The binder covers a mostly helical face of its target, a DUF4364 domain-containing protein from Caldanaerobius. This surface runs from a loop at the start of the chain across neighbouring helices, mixing hydrophobic side chains with polar and charged ones. The binder is a 63-residue minibinder with two helices.

Target sequence: MISNTQELAENKLLILYVLQRAGLPLSNEQITEIMLDTECMNYFLLQQFLGELQNSEHIFFDTQKSCYYITPKGTNTLNLFLHLIDEDKKKRLDKYIVINRERFKRELQITSDYKQVAKDQFVVTCKVEENNITLIELKLNVVSKEQAKLLCSNWNHKAQKIYANVIKELTENDT

Starting binder sequence: MTEEQKELLAPFLDGLGKMQKDHLRRVKAKGLSKEESNEEISIGMDFFQELYDSFMRQLAAMN

Structure prediction before any mutation:
Amino acid sequence: MISNTQELAENKLLILYVLQRAGLPLSNEQITEIMLDTECMNYFLLQQFLGELQNSEHIFFDTQKSCYYITPKGTNTLNLFLHLIDEDKKKRLDKYIVINRERFKRELQITSDYKQVAKDQFVVTCKVEENNITLIELKLNVVSKEQAKLLCSNWNHKAQKIYANVIKELTENDT
Amino acid sequence: MTEEQKELLAPFLDGLGKMQKDHLRRVKAKGLSKEESNEEISIGMDFFQELYDSFMRQLAAMN
Repeated sequence: MISNTQELAENKLLILYVLQRAGLPLSNEQITEIMLDTECMNYFLLQQFLGELQNSEHIFFDTQKSCYYITPKGTNTLNLFLHLIDEDKKKRLDKYIVINRERFKRELQITSDYKQVAKDQFVVTCKVEENNITLIELKLNVVSKEQAKLLCSNWNHKAQKIYANVIKELTENDT
Repeated sequence: MTEEQKELLAPFLDGLGKMQKDHLRRVKAKGLSKEESNEEISIGMDFFQELYDSFMRQLAAMN
């Protein structure tokens, strides 16, 4: 599909707008959720434009945290061309971001995943990060996919309690 | 060869030119210092270059 000039400009500015209005970094999945649920951009154009904006240094992708940041260049560009974004799209995006900002923040703070590394061997990685500081990261070996899924699911609800218990055990006197 | 591509490029460049003229007009209307004006003009022209590069990638992908 070939974009006209106005569509191309607006779509790239919309990505910058989302990152600026969120006021925190966002994962690819979070940006995708925002764009699809507000009907501002289709998935394939979004992925293409994320790559192009990264190459032009309007946004930055942190490979360790798997999230996008708007750069100073991106902020300056957005501020200059904010008027090129349709006002209805701004309203839909503003509303969605305000409602969901705290959830997006929590999703970046408490993460888990698993990876099969051999037959009957899965590595589960569980992490809590707060204010750009990793509080705890666990790598656990399990023998089944079902166990790996269970650990990830439980981490999602229990991560802070687990962290607190680990700290408690490591700081308590030997009694 | 690329007659279809040339026919798509012409209206894109026309739209880009309109954006460039509007940008220069908006910067001029702010009454900024010479240094501030040059900086804002440059930021906008960098963005227009990125739009041009992005469009050229779309044209290249048509086949």

All structures and binding effects here are computed predictions, not experimental findings. Each design makes one or two replacements in the binder and is compared with the parent, the best design up to that point.

Q: Lys30, on the binder's first helix, only grazes target Leu80. Ser54, on the second, packs against target Leu8 and hydrogen-bonds to target Lys12 and Glu52. How would you describe the predicted impact of Lys30→Glu + Ser54→Ile on binding?

A: Strongly negative, most likely, and no reliable pose emerges. Isoleucine is bulkier than serine and cannot make its side-chain hydrogen bonds, a plausible cause, although the charge reversal at position 30 may contribute.

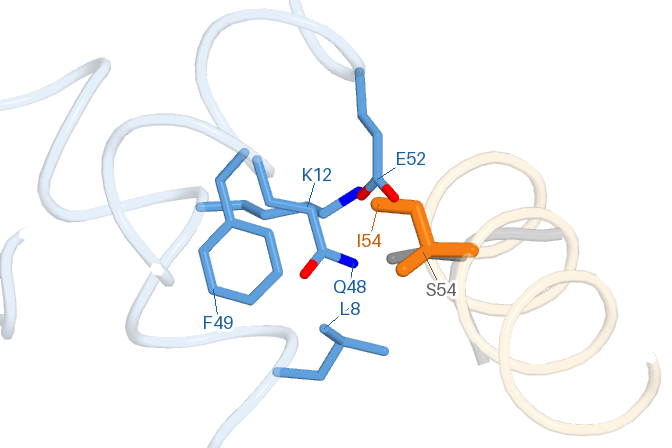
Ser54→Ile, laid onto the parent's pose near target Leu8, Lys12 and Glu52, with the old side chain gray, the new one orange and target residues blue. Dashes in these pictures mark polar contacts in a single prediction; some don't hold up in repeat predictions, and the text doesn't count them.

Q: On the binder's second helix, Leu51 rests on target Leu8 and Ala9, while Gln58 touches target Ile2 and hydrogen-bonds to target Ser3, including its backbone. Is Leu51→Met + Gln58→Asn predicted to gain affinity?

A: No, predicted affinity falls, and the binder's placement becomes uncertain. Asparagine may be too short to reach Ser3, or flexible methionine may fit less snugly than leucine. The pair cannot tell us which.

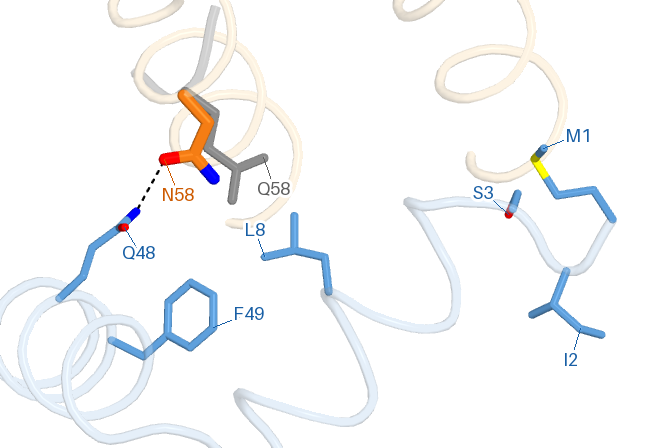
Gln58→Asn beside target Met1, Ile2 and Ser3.

Q: Ser37, on the binder's second helix, has no lasting contact with the target. In your opinion, does Ser37→Ala push predicted affinity up or down?

A: Up, and this design becomes the parent. Ala37 also stays clear of the target, but binder Asp46 gains a salt bridge to target Lys73. Alanine favors helices more than serine does, so it may steady the helix that carries much of the interface.

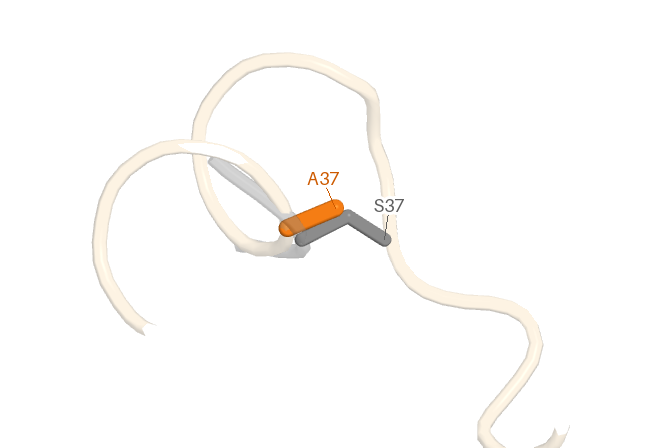
Ser37→Ala, with no target residue close enough to draw.

Q: Gly44, also on the second helix, lightly brushes target Leu80 and Phe81. What would you expect the model to show for Gly44→Tyr?

A: Expect weaker binding, likely. Tyr44 packs against target Phe81, and binder Glu50 trades packing on target Ser56 for a hydrogen bond to it. These contacts do not explain the loss; perhaps a large ring crowds a place where the two proteins sit close.

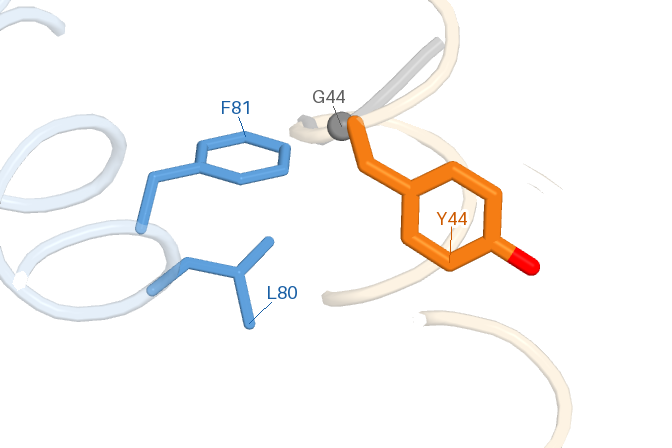
Gly44→Tyr next to target Leu80 and Phe81.

Q: Phe47, midway along the binder's second helix, lies against target Ala9, Leu13, Thr77 and Phe81. How would you describe the modelled impact of Phe47→Leu?

A: Very negative, most likely, with no dependable pose. Leucine keeps the hydrophobic character but lacks the broad ring, which in this parent seems to help bridge two target helices.

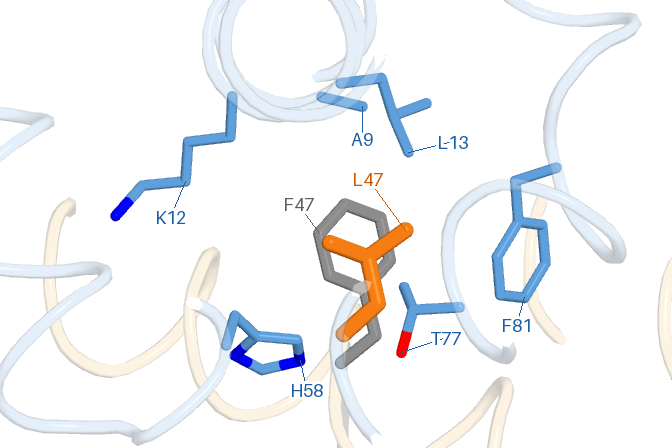
Phe47→Leu, laid onto the parent's pose among target Ala9, Leu13, Thr77 and Phe81.

Q: A helical turn earlier, binder Ile43 packs against target Asn76, Thr77 and Leu80. Is Ile43→Lys a gain-of-affinity replacement in the prediction?

A: No, it sharply reduces predicted affinity, and the model cannot place the binder with confidence. Lysine probably puts a charge, costly to shield from water, where a compact hydrophobic group fitted.

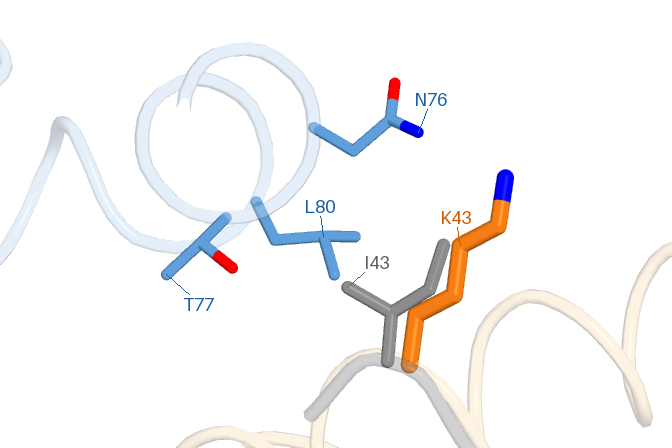
Ile43→Lys beside target Asn76, Thr77 and Leu80.

Q: Return to binder Phe47, on target Ala9, Leu13, Thr77 and Phe81. Do you think Phe47→Glu moves predicted affinity up or down?

A: Neither direction, it seems, and the parent stays. However, the binder adopts a different pose, in which Glu47 has no steady target contact. The similar result therefore describes another arrangement and does not show that the hydrophobic patch accepts a charge.

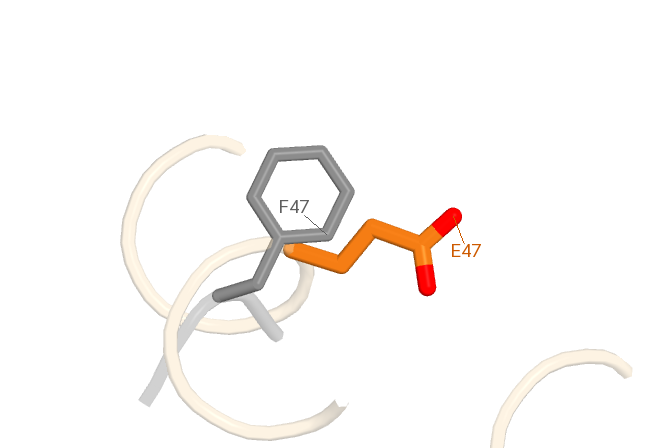
Phe47→Glu, with the parent laid onto the variant's pose and no target residue close enough to draw.

Q: Leu16, on the binder's first helix, touches target Thr5. Arg57, on the second, packs and forms a salt bridge with target Glu52. What would you expect from modelling Leu16→Phe + Arg57→Lys?

A: Expect weaker binding, probably. Phe16 still touches Thr5, and Lys57 keeps the salt bridge but loses the packing. Binder Phe12 loses contact with target Leu8, and binder Glu50 switches from packing to hydrogen bonding with target Ser56. Either replacement could be loosening the fit.

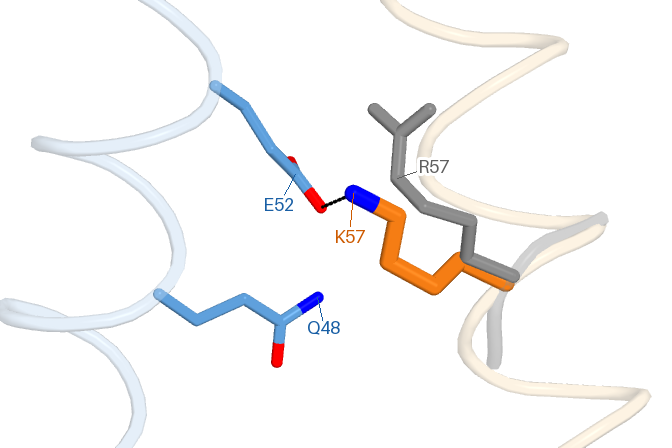
Arg57→Lys near target Gln48 and Glu52.

Q: Binder Leu51 sits on target Leu8 and Ala9. How would you describe the computed impact of Leu51→Tyr?

A: Heavily negative, most likely, and no convincing pose is found. Leucine seems well matched to this close hydrophobic contact, while a rigid ring with a polar tip may not fit.

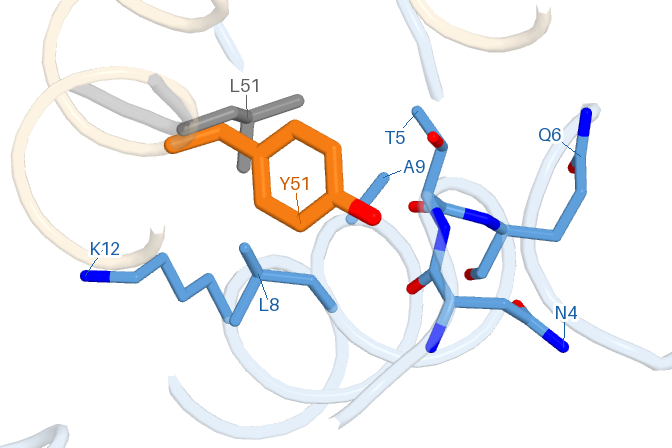
Leu51→Tyr, laid onto the parent's pose near target Thr5, Leu8, Ala9 and Lys12.

Q: Phe12, on the binder's first helix, packs on target Thr5 and Leu8 and makes a backbone hydrogen bond with Thr5. Glu40, on the second, leans on target Leu80. Does Phe12→Tyr + Glu40→Pro gain predicted affinity?

A: No, it reduces predicted affinity. Both new residues keep the old contacts, and binder His23 picks up target Leu80, but binder Gln58 stops packing on target Ile2. Proline may distort the second helix, though the tyrosine's role cannot be separated out.

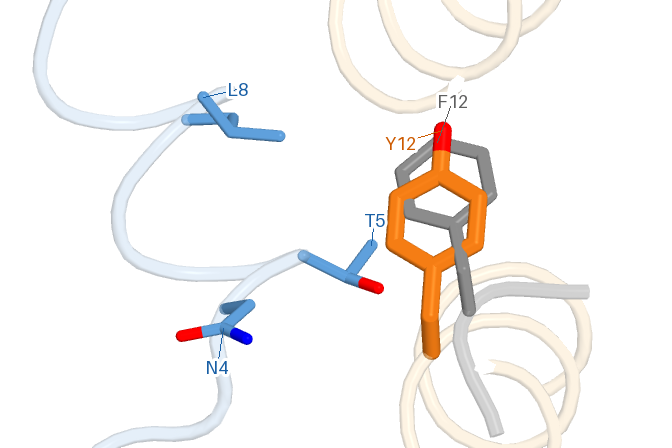
Phe12→Tyr beside target Asn4, Thr5 and Leu8.

Q: Glu50, on the binder's second helix, packs against target Lys12 and Ser56. It forms a salt bridge with Lys12 but lies near the like charge of target Glu52. Would you say Glu50→Val pushes predicted affinity up or down?

A: Neither, apparently, so the parent is kept. Val50 touches only Lys12, which binder Phe47 and Leu51 now also contact. Added packing and relief from repulsion may roughly offset the lost salt bridge.

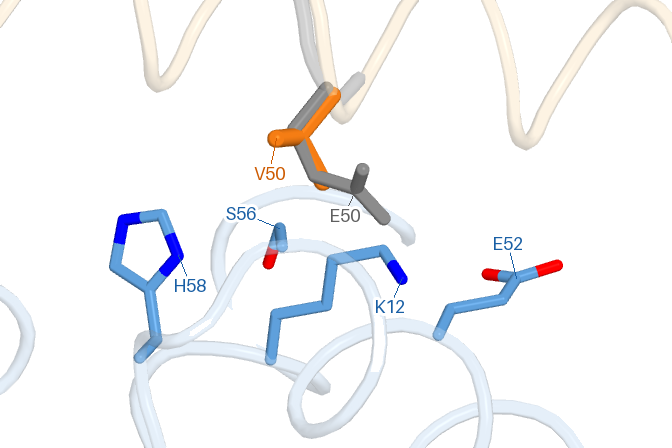
Glu50→Val among target Lys12, Glu52 and Ser56.

Q: Met19, on the binder's first helix, contacts target Thr5, Gln6, Ala9 and Leu84, and binder Ile43 contacts target Asn76, Thr77 and Leu80. What would you expect the prediction to be for Met19→Lys + Ile43→Thr?

A: Expect much weaker binding, likely, with no trustworthy pose. Both replacements make a hydrophobic contact more polar, and either could be responsible.

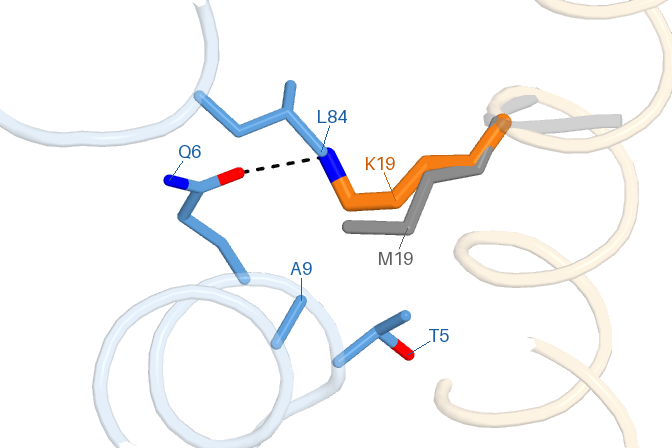
Met19→Lys near target Thr5, Gln6, Ala9 and Leu84.

Q: Consider binder Phe47 again, against target Ala9, Leu13, Thr77 and Phe81. How would you describe the predicted impact of Phe47→Met?

A: Markedly negative, most likely, and the pose is left unresolved. As with leucine, hydrophobicity alone appears insufficient to hold this parent in its pose; a flexible chain may be a poor substitute for a flat ring.

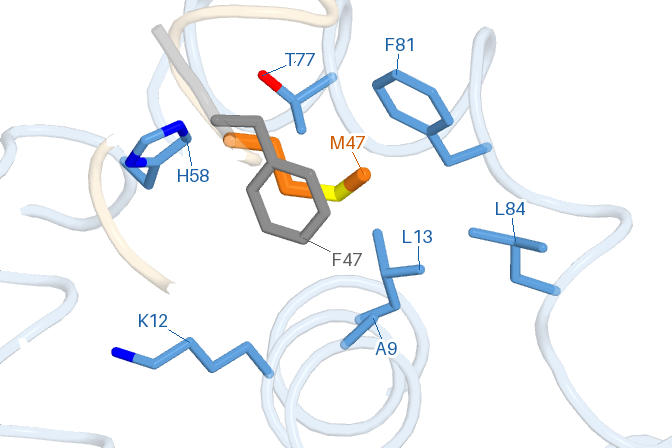
Phe47→Met, laid onto the parent's pose among target Ala9, Leu13, Thr77 and Phe81.

Q: Binder Glu50 still touches target Ser56 and pairs with target Lys12, close to target Glu52. Is Glu50→Leu modelled as a gain of affinity?

A: Yes, predicted affinity improves, and this design is the new parent. Leu50 packs against target Glu52, and binder Phe55 gains contact with target Leu8. Valine also removed the charge without a gain, so leucine's longer reach and greater preference for helices may make the difference.

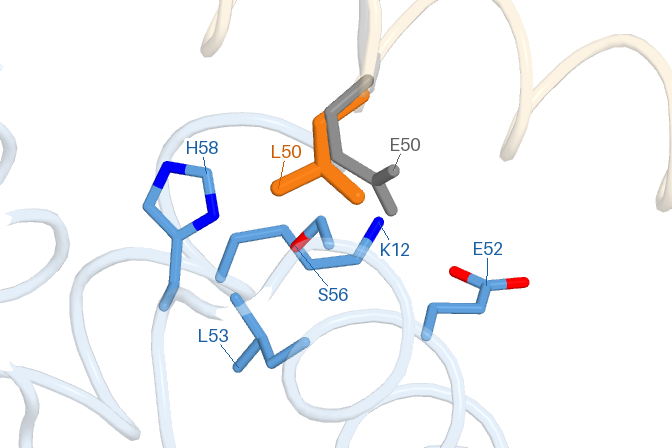
Glu50→Leu among target Lys12, Glu52, Leu53 and Ser56.

Q: Binder Ile43 meets target Asn76, Thr77 and Leu80, while binder Phe47 now meets target Ala9, Lys12, Leu13, Thr77 and Phe81. In your view, does Ile43→Leu + Phe47→Val send predicted affinity up or down?

A: Down, and by a lot. Leu43 keeps only Leu80, Val47 keeps only Thr77 and Phe81, and binder Leu8 loses target Ile2. Both side chains remain hydrophobic, so their changed shapes probably leave the patch poorly covered.

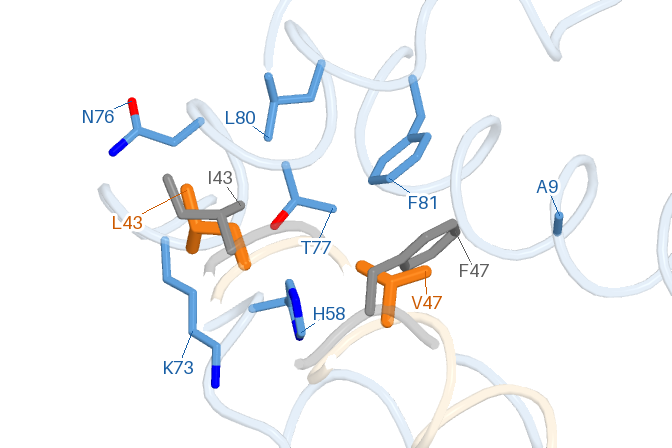
Ile43→Leu + Phe47→Val near target Ala9, Asn76, Thr77, Leu80 and Phe81.

Q: Leu8, on the binder's first helix, touches target Ile2, and binder Phe47 spans target Ala9, Lys12, Leu13, Thr77 and Phe81. What would you expect if Leu8→Thr + Phe47→Gln were modelled?

A: Expect far weaker binding, probably. The binder shifts to another pose, where neither new residue holds a steady target contact. Losing two hydrophobic contacts may undo the original arrangement, though their shares are unknown.

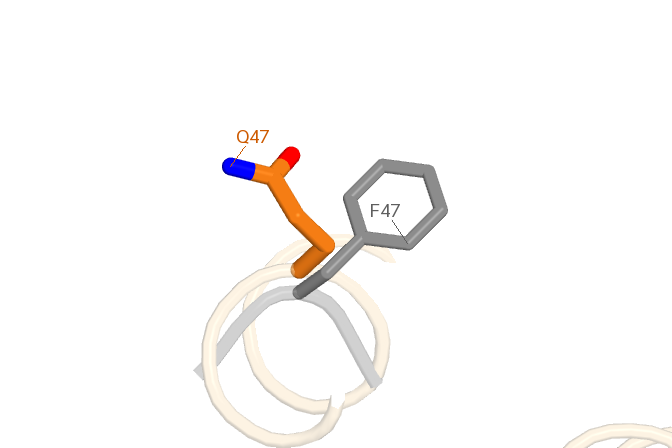
Phe47→Gln, with the parent laid onto the variant's pose and no target residue close enough to draw.

Q: On the binder's first helix, Pro11 only skims target Thr5, and Asp14 makes no persistent target contact. How would you describe the predicted impact of Pro11→Ala + Asp14→Phe?

A: Strongly positive, most likely, and the design becomes the parent. The contacts do not explain it, since Ala11 still only skims Thr5 and Phe14 stays off the target. Proline and aspartate are both poor residues for the middle of a helix, so replacing them may stabilize the binder, but neither replacement can be credited alone.

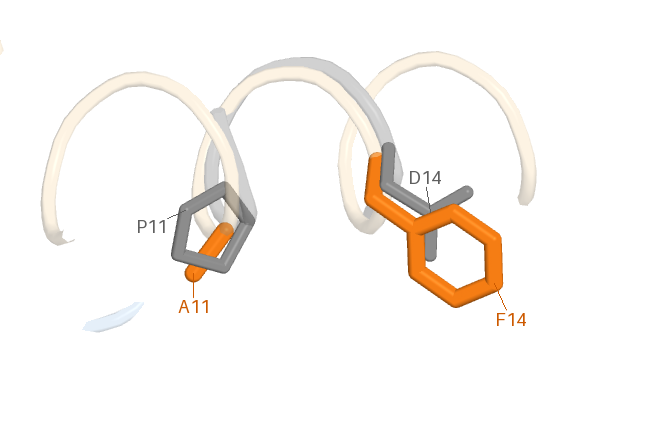
Pro11→Ala + Asp14→Phe, with no target residue close enough to draw.

Q: In this parent, binder Leu8 touches target Ile2, and binder Phe47 rests on target Ala9, Leu13, Thr77 and Phe81. Does Leu8→Glu + Phe47→Leu gain affinity in the model?

A: No, predicted affinity is about unchanged, and the parent is retained. Glu8 still packs on Ile2, while Leu47 keeps Thr77 and Phe81 but loses Ala9 and Leu13. Phe47→Leu fared far worse earlier, so the intervening replacements may have made the binder more tolerant, or Glu8 may compensate.

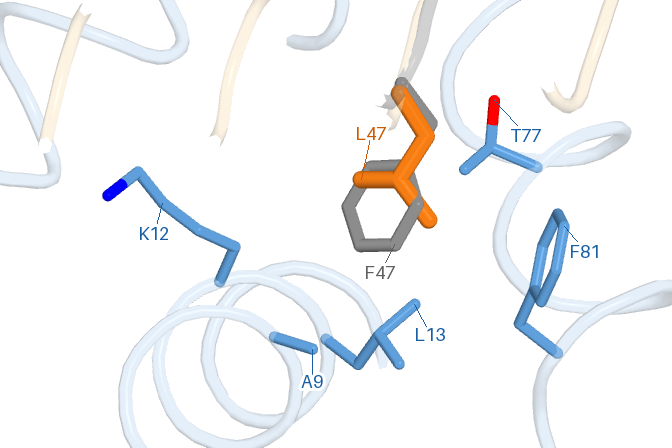
Phe47→Leu among target Ala9, Leu13, Thr77 and Phe81.

The best design overall carries Pro11→Ala + Asp14→Phe + Ser37→Ala + Glu50→Leu. It is predicted to bind far better than the starting binder, with a confidently modelled interface.

Final binder sequence: MTEEQKELLAAFLFGLGKMQKDHLRRVKAKGLSKEEANEEISIGMDFFQLLYDSFMRQLAAMN

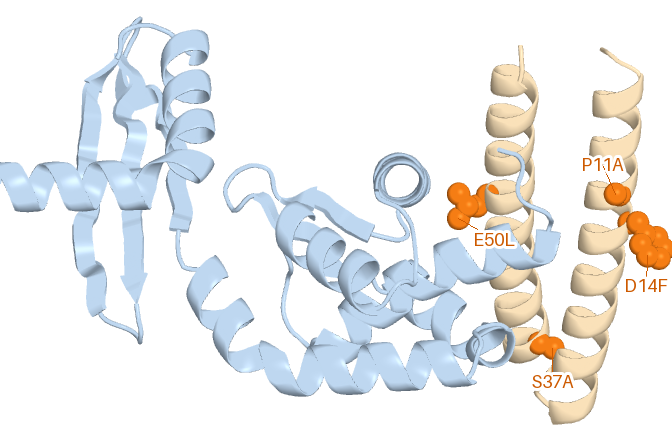
The whole final complex, with the target pale blue, the binder pale orange and the side chains that differ from the start as orange spheres.

What, then, does this target want? The predictions favor a well-fitted hydrophobic centre on the binder's second helix: Ile43 on target Asn76, Thr77 and Leu80, Phe47 reaching from target Ala9 and Leu13 to Thr77 and Phe81, and Leu51 on target Leu8 and Ala9. Nothing tried at position 47 improves on phenylalanine, although the need for it depends on the rest of the binder. At position 50, beside target Lys12 and Glu52, leucine is preferred to glutamate or valine.

Around that centre, the favored design keeps binder Phe12, Leu16 and Met19 against target Thr5. Its polar contacts include binder Asp46 with target Lys73, binder Ser54 with target Lys12 and Glu52, binder Arg57 with target Glu52, and binder Gln58 with target Ser3. None of these binder positions is changed alone, so their individual importance is uncertain.

The predictions argue against lysine at binder position 43, against tyrosine at 44 or 51, and probably against proline within the helices. They also favor attention to residues with little or no target contact, as at binder positions 11, 14 and 37, where the gains may come from steadier helices.